# Mutations in a minibinder against Streptomyces RacP

The target was the Streptomyces protein RacP, possibly a single domain of it: MKPTVSADRIRVALSEARPAVLSFKQLVAATELSPSQTRRGLGILRDIAAQDHLPPLIWTLADGYRFSGDPVELEAYEQAIFKRKLNEFARLITDTIGPHAELDPEDEWVQLVLAQLNGIRAALDMLVRFRRGGTARVGR

Its site combined arginine-rich helices with strands bearing tryptophan and tyrosine. The starting binder had 66 residues in three helices: SLSSEELIKKGKEIFKKEFPKVKFDDEVQAIAKDILTEMILNPNLSDEEILKVGAIFFKETFGDAQ

Co-folded model of the target and the binder:
């Protein structure tokens, strides 16, 4: 079976279950897929959900899979992504850009990259620290 | 903490060690990546929890009798 067919069966099962959440075993049963077909289908569905105008596909350990429209849940999911991106940029600096800067601290490319990465890291840090209703600056 | 790429690499190494009867062909590699990516996107999971839960899901997917 093509993985795109598996992804479509999972899409239908999750859409019909809304607002209920389905565990992995419930997905396997509802779609009549093998466990491996279900894993591949979930990966593909996650990649194409926005392209097909679907709500984001979310998984939580306690409950399972759903298409989510909950702003609090979506914010937490998106913040986890940004936190991982921060760690990736930190590694790039430690492993490559930092050593490059030590060899040639006046290099135009190095100076540009560090300035841009510092800006990106500050923006991502702000997004990761955001808390609804508690830390928002007061508008007028 | 580890980057997403580092966690995926480390997780695959752990799965190969813990499930030696599973042949790591391209399809199994893709599934391992998909499982770990899913765990990485979960808020509030530590790197250790990602690797442990990932192994449980890998076992659930292929089982000991694969």
């Amino acid at each position: 079976m093509k993985p795109t067919v598996s992804a479509d069966r999972i899409r239908v099962a999750l859409s019909e279950a809304r607002p209920a959440v389905l565990s992995f075993k419930q997905l396997v049963a509802a779609t009549e897929l093998s466990p491996s077909q279900t894993r591949r289908g979930l990966g593909i569905l996650r990649d194409i959900a926005a392209q097909d105008h679907l709500p984001p596909l979310i998984w939580t350990l306690a409950d399972g899979y759903r298409f989510s429209g909950d702003p609090v849940e979506l914010e937490a999911y998106e913040q986890a992504i940004f936190k991982r991106k921060l760690n990736e940029f930190a590694r790039l600096i430690t492993d490559t850009i930092g050593p490059h800067a030590e060899l040639d601290p006046e290099d135009e490319w190095v100076q540009l990259v560090l300035a841009q990465l510092n800006g990106i890291r500050a923006a991502l840090d702000m997004l990761v620290r955001f808390r609804r209703g508690g830390t928002a600056r007061v508008g007028r | 903490s580890l980057s997403s790429e580092e966690l995926i690499k480390k997780g695959k190494e752990i799965f190969k060690k813990e499930f030696p009867k599973v042949k790591f062909d391209d399809e199994v590699q893709a599934i391992a990546k998909d499982i770990l990516t899913e765990m990485i996107l979960n808020p509030n999971l530590s790197d250790e929890e990602i690797l442990k839960v990932g192994a449980i899901f890998f076992k659930e997917t292929f089982g000991d009798a694969q």

All structures and mutation effects were inferred from computational predictions, not measured.

Step 1. Modeling suggested that aspartate 34 to tyrosine with methionine 39 to phenylalanine loosened binding. Tyr34 gained packing against target Arg40 and Gly43, and Phe39 still met target Trp59. Binder Glu38, however, stopped packing against target Arg46, possibly outweighing that gain.

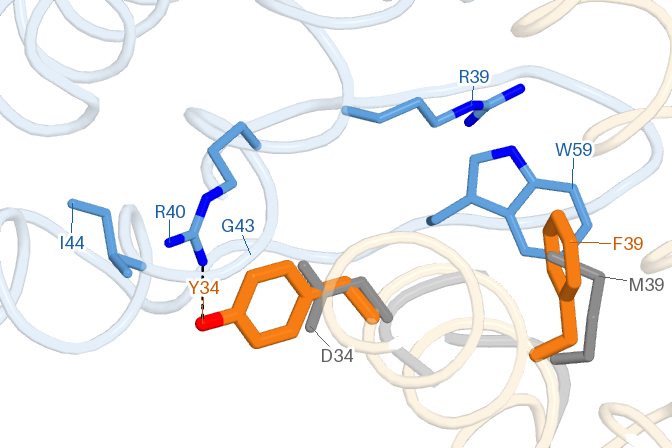
Aspartate 34 to tyrosine and methionine 39 to phenylalanine (old gray, new orange), with target Arg40, Gly43 and Trp59 (blue). Each close-up shows one of several predicted models, with close polar atoms joined by dashes; the text follows the consensus of the predictions, so the two can differ.

Step 2. Glutamate 38 to lysine with leucine 45 to tryptophan gave far worse predicted binding. No reliable pose emerged. Glu38, in helix 2, had formed salt bridges with target Arg39 and Arg46, which would plausibly repel lysine.

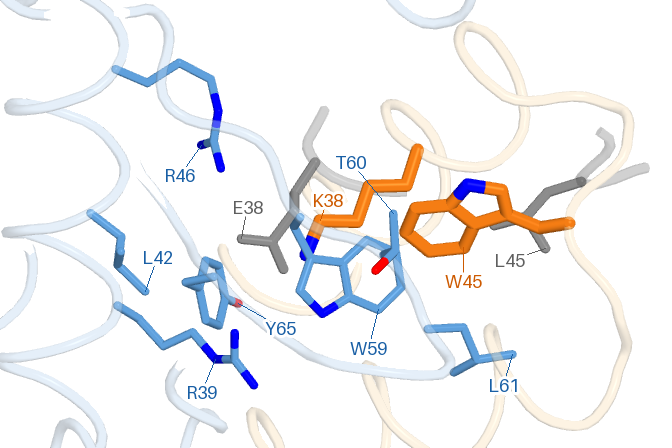
Glutamate 38 to lysine and leucine 45 to tryptophan, overlaid on the earlier pose with target Arg39, Arg46 and Trp59.

Step 3. Changing aspartate 47 to glutamine and threonine 61 to tyrosine hurt predicted binding severely. The binder's placement became uncertain. Glutamine could not reproduce Asp47's salt bridge to target Arg84, and tyrosine may have overfilled Thr61's space against target Pro35, Ser36 and Arg39.

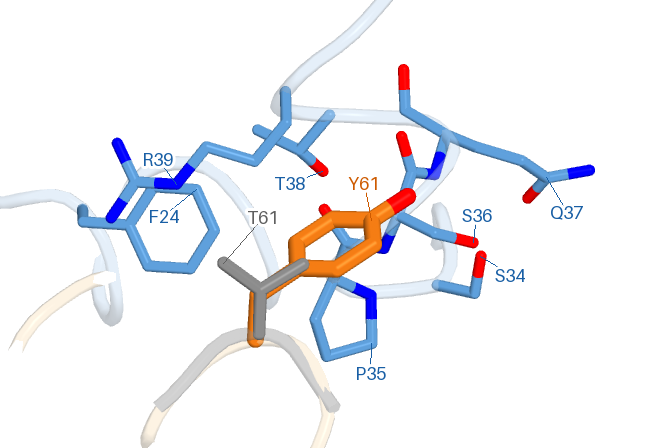
Threonine 61 to tyrosine, overlaid on the earlier pose with target Pro35, Ser36 and Arg39.

Step 4. With isoleucine 35 to glutamate, glutamate 38 to phenylalanine, isoleucine 40 to glutamate and glutamate 60 to leucine, the modeled association deteriorated sharply. No dependable pose remained. Both original glutamates had paired with target Arg39, and the isoleucines had rested against target Arg39 and Arg84, so several losses could have contributed.

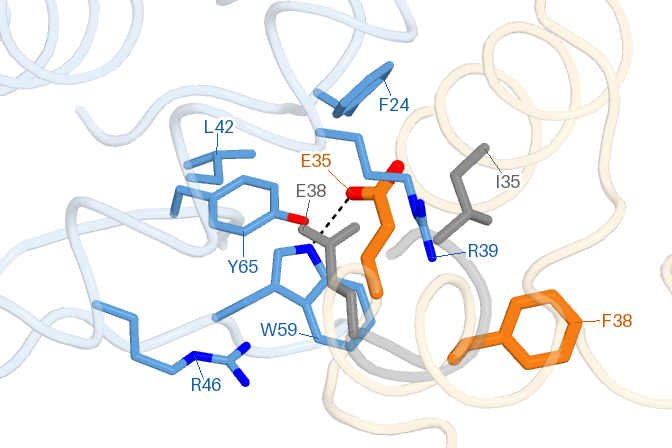
Glutamate 38 to phenylalanine and isoleucine 35 to glutamate, with target Arg39, Arg46 and Tyr65.

Step 5. After glutamate 38 to tyrosine and isoleucine 40 to tyrosine, the predicted grip loosened greatly. The pose was again unresolved. A neutral ring probably could not replace a carboxylate between target Arg39 and Arg46, although Tyr40 may also have interfered.

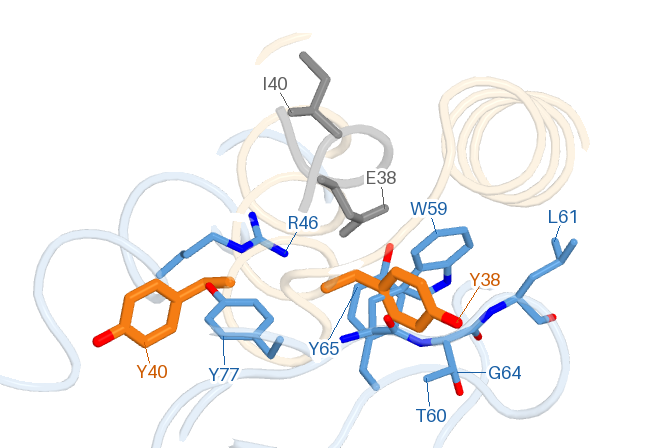
Glutamate 38 and isoleucine 40 to tyrosine, overlaid on the earlier pose with target Arg46, Tyr65 and Tyr77.

Step 6. Asparagine 42 to glutamine with asparagine 44 to histidine was expected to leave binding essentially untouched. The longer Gln42 reached from its loop to hydrogen-bond with the backbone of target Trp59 and Leu61, without evident benefit. Binder position 44 made no lasting contact either way.

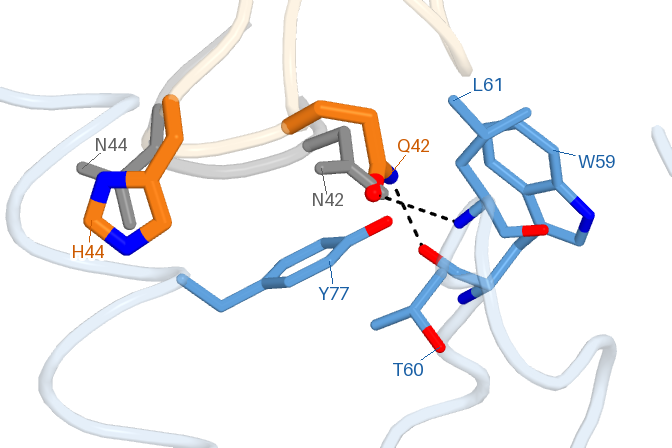
Asparagine 42 to glutamine and asparagine 44 to histidine, with target Trp59 and Leu61.

Step 7. The model suggested that serine 3 to lysine with aspartate 34 to glycine left binding about the same. Lys3 largely lost serine's contact with target Glu88, and binder position 34 stayed marginal, so neither appeared essential. The starting sequence remained the working design.

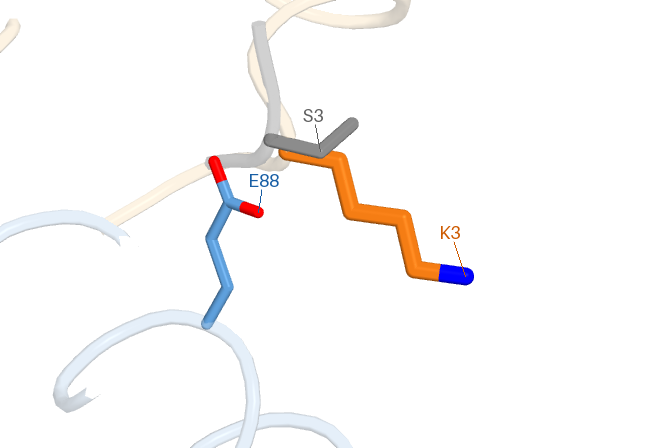
Serine 3 to lysine beside target Glu88, with the old binder overlaid on the new pose.

Step 8. For asparagine 42 to glutamine with phenylalanine 57 to glutamine, the prediction was better binding. Gln42 hydrogen-bonded to the backbone of target Trp59, while Gln57, in helix 3, exchanged aromatic packing for a backbone hydrogen bond to target Arg39. Given step 6, Gln57 or the combination probably mattered. Both were kept.

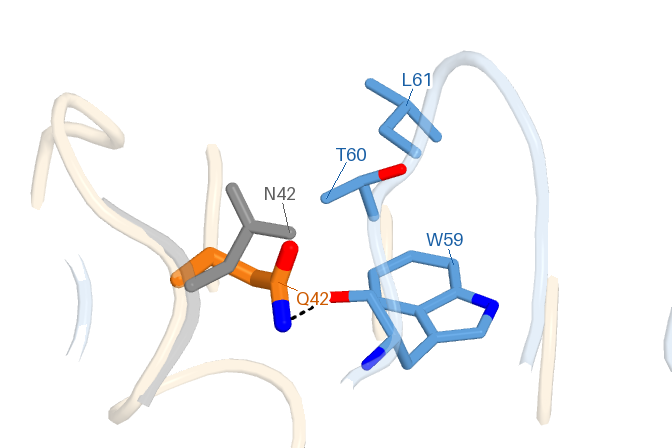
Asparagine 42 to glutamine, with target Trp59, Thr60 and Leu61.

Step 9. With serine 4 to aspartate and glutamate 27 to aspartate, the computed association held. Asp4 and Asp27 formed salt bridges with target Arg84 and Arg40, respectively. Perhaps offsetting these, Asp4 lay near the like-charged target Glu88, and binder Asp47 lost its bridge to Arg84.

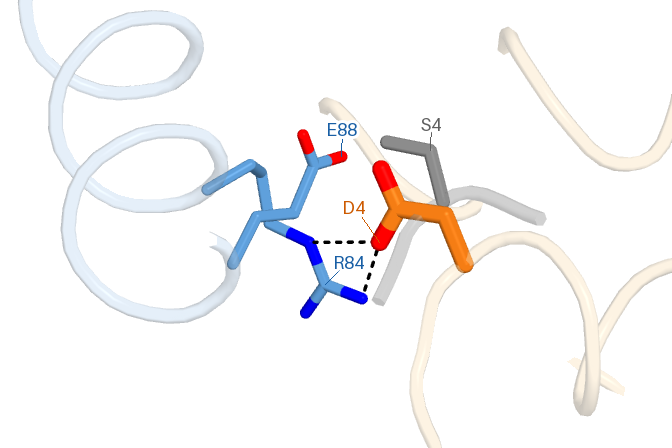
Serine 4 to aspartate, with target Arg84 and Glu88.

Step 10. Glutamate 38 to aspartate with isoleucine 40 to leucine loosened the modeled grip. The shorter acid kept a hydrogen bond to target Tyr65 but paired with Arg46 instead of Arg39. Leu40 lost isoleucine's packing against target Arg84. Reach and branching may both have mattered.

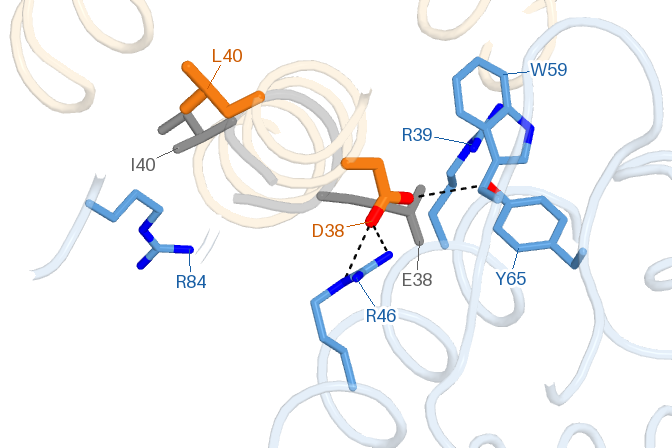
Glutamate 38 to aspartate and isoleucine 40 to leucine, with target Arg39, Arg46, Tyr65 and Arg84.

Step 11. Serine 4 to aspartate, alanine 30 to glutamate, proline 43 to aspartate and valine 53 to glutamate were predicted to compromise binding. The pose changed: binder position 4 moved from target Glu88 to Arg39, and position 53 from target Leu61 to Arg84, Asn87 and Arg91. The added acids may have favored competing arginine partners.

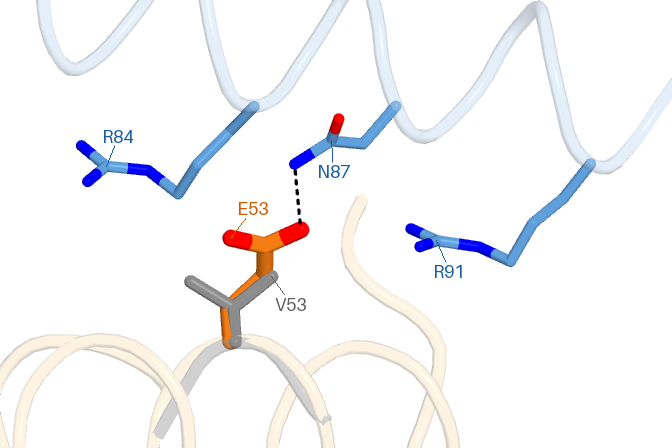
Valine 53 to glutamate beside target Arg84, Asn87 and Arg91, with the old binder overlaid on the new pose.

Step 12. The modeled complex suggested that glutamate 27 to aspartate with leucine 45 to phenylalanine tightened binding. Asp27 turned a marginal contact with target Arg40 into a salt bridge, while Phe45, like leucine, only grazed target Arg84. Binder Gln57 gained packing against target Trp59. The same bridge had brought no net gain in step 9, leaving the cause uncertain. Both mutations were kept.

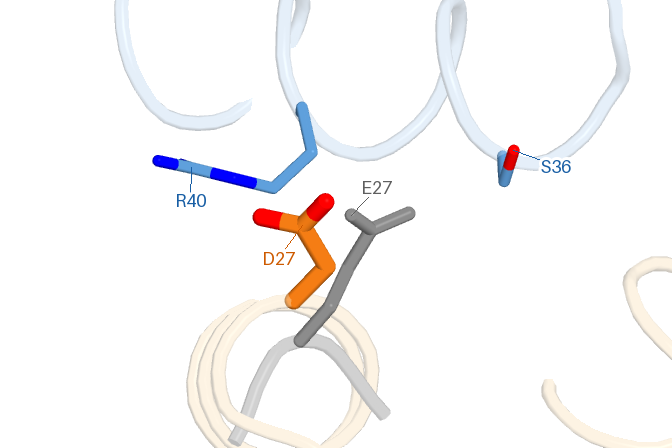
Glutamate 27 to aspartate, with target Ser36 and Arg40.

Step 13. Isoleucine 35 to serine, methionine 39 to tryptophan, leucine 41 to tyrosine and valine 53 to tryptophan gave worse predicted binding. Ser35 nearly lost target Arg39, Tyr41 left target Tyr77 for Arg84, and Trp53 found no steady partner. Trp39 added contact with target Leu61, apparently too little to compensate.

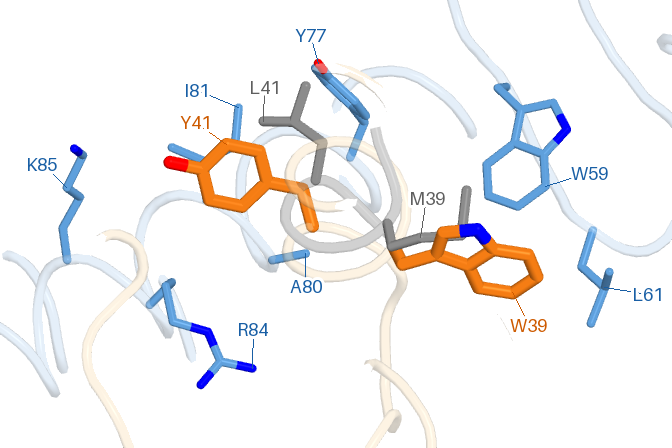
Leucine 41 to tyrosine and methionine 39 to tryptophan, with target Trp59, Leu61, Tyr77 and Ile81.

Step 14. Changing serine 4 to aspartate, proline 43 to aspartate, valine 53 to glutamate and glutamate 60 to leucine helped predicted binding. Asp4 replaced binder Asp47 as the salt-bridge partner of target Arg84, Asp43 skimmed target Lys83, and Glu53 lay against target Leu61. Leu60 gave up a bridge to target Arg39 but offered target Phe24 a nonpolar neighbor. Step 11 shared three of these mutations, so the difference could reflect Leu60, the retained Ala30 or the step 12 mutations. All four entered the working design.

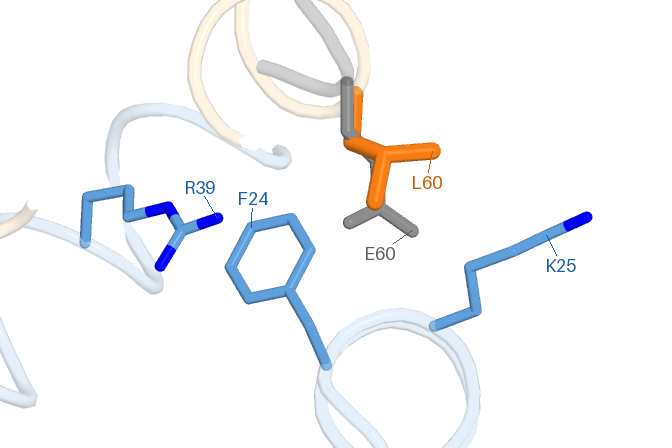
Glutamate 60 to leucine, with target Phe24, Lys25 and Arg39.

Step 15. With leucine 7 to methionine, isoleucine 35 to valine, leucine 41 to alanine and threonine 61 to serine, the predicted association deteriorated greatly. Met7 and Val35 preserved their contacts, but Ala41 no longer reached target Ile81. Ser61 made hydrogen bonds yet lost packing against target Pro35 and Ser36. The smaller side chains probably left the interface underfilled.

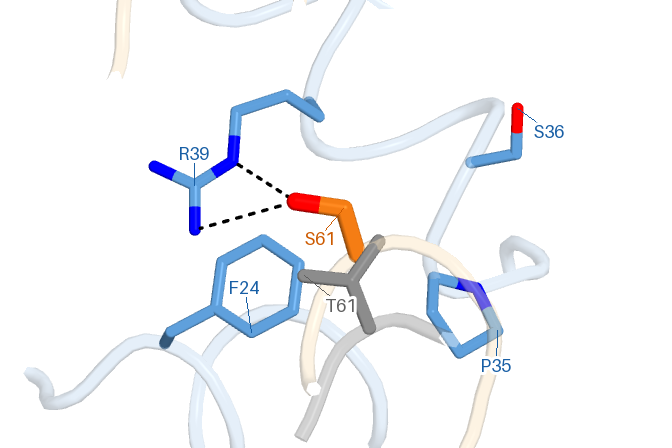
Threonine 61 to serine, with target Pro35, Ser36 and Arg39.

Step 16. Serine 3 to aspartate with isoleucine 40 to methionine neither tightened nor loosened the modeled grip. Met40 preserved packing against target Arg84. Asp3 added a salt bridge to target Arg91, perhaps worth little so near the binder's terminus. Neither was kept.

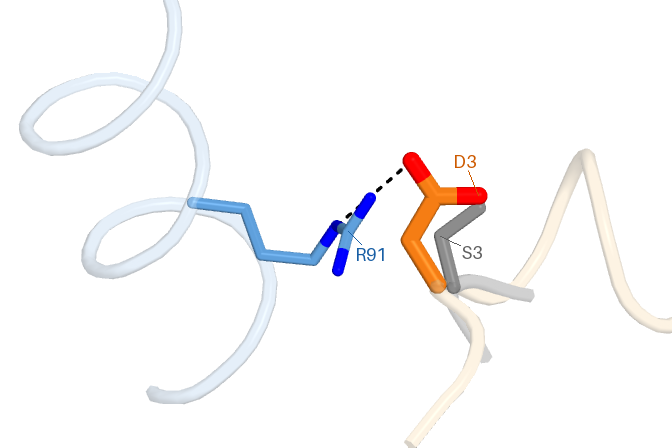
Serine 3 to aspartate, with target Arg91.

The best design came from step 14 and was predicted to bind far better than the start, with a confidently modeled interface. It carried Asp4, Asp27, Gln42, Asp43, Phe45, Glu53, Gln57 and Leu60: SLSDEELIKKGKEIFKKEFPKVKFDDDVQAIAKDILTEMILQDNFSDEEILKEGAIQFKLTFGDAQ

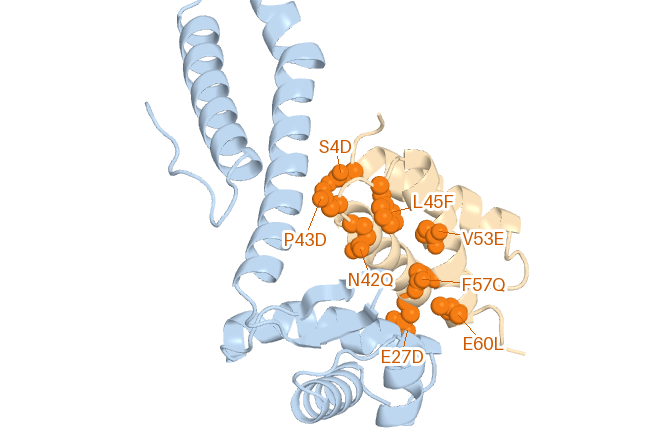
The final complex, with the target pale blue, the binder pale orange and mutated side chains as orange spheres.

The predictions favored a binder combining well-placed acids with close packing. In helix 2, that meant Glu38 engaging target Arg39, Arg46 and Tyr65, and Asp27 facing target Arg40. Nonpolar side chains accompanied them: Ile31 and Ile35 along target Arg39, Met39 on target Trp59, isoleucine or methionine at 40 against target Arg84, and Leu41 on target Tyr77 and Ile81. Elsewhere, the favored combination placed Gln42 and Gln57 for hydrogen bonding around target Trp59 and Arg39, Leu60 on target Phe24, and Thr61 against target Pro35 and Ser36.

The predictions disfavored variants that replaced Glu38 or Thr61, shrank Ile35 or Leu41, or made Met39 aromatic, and extra salt bridges did not reliably help. Because every step combined mutations, these preferences for individual positions remained inferences.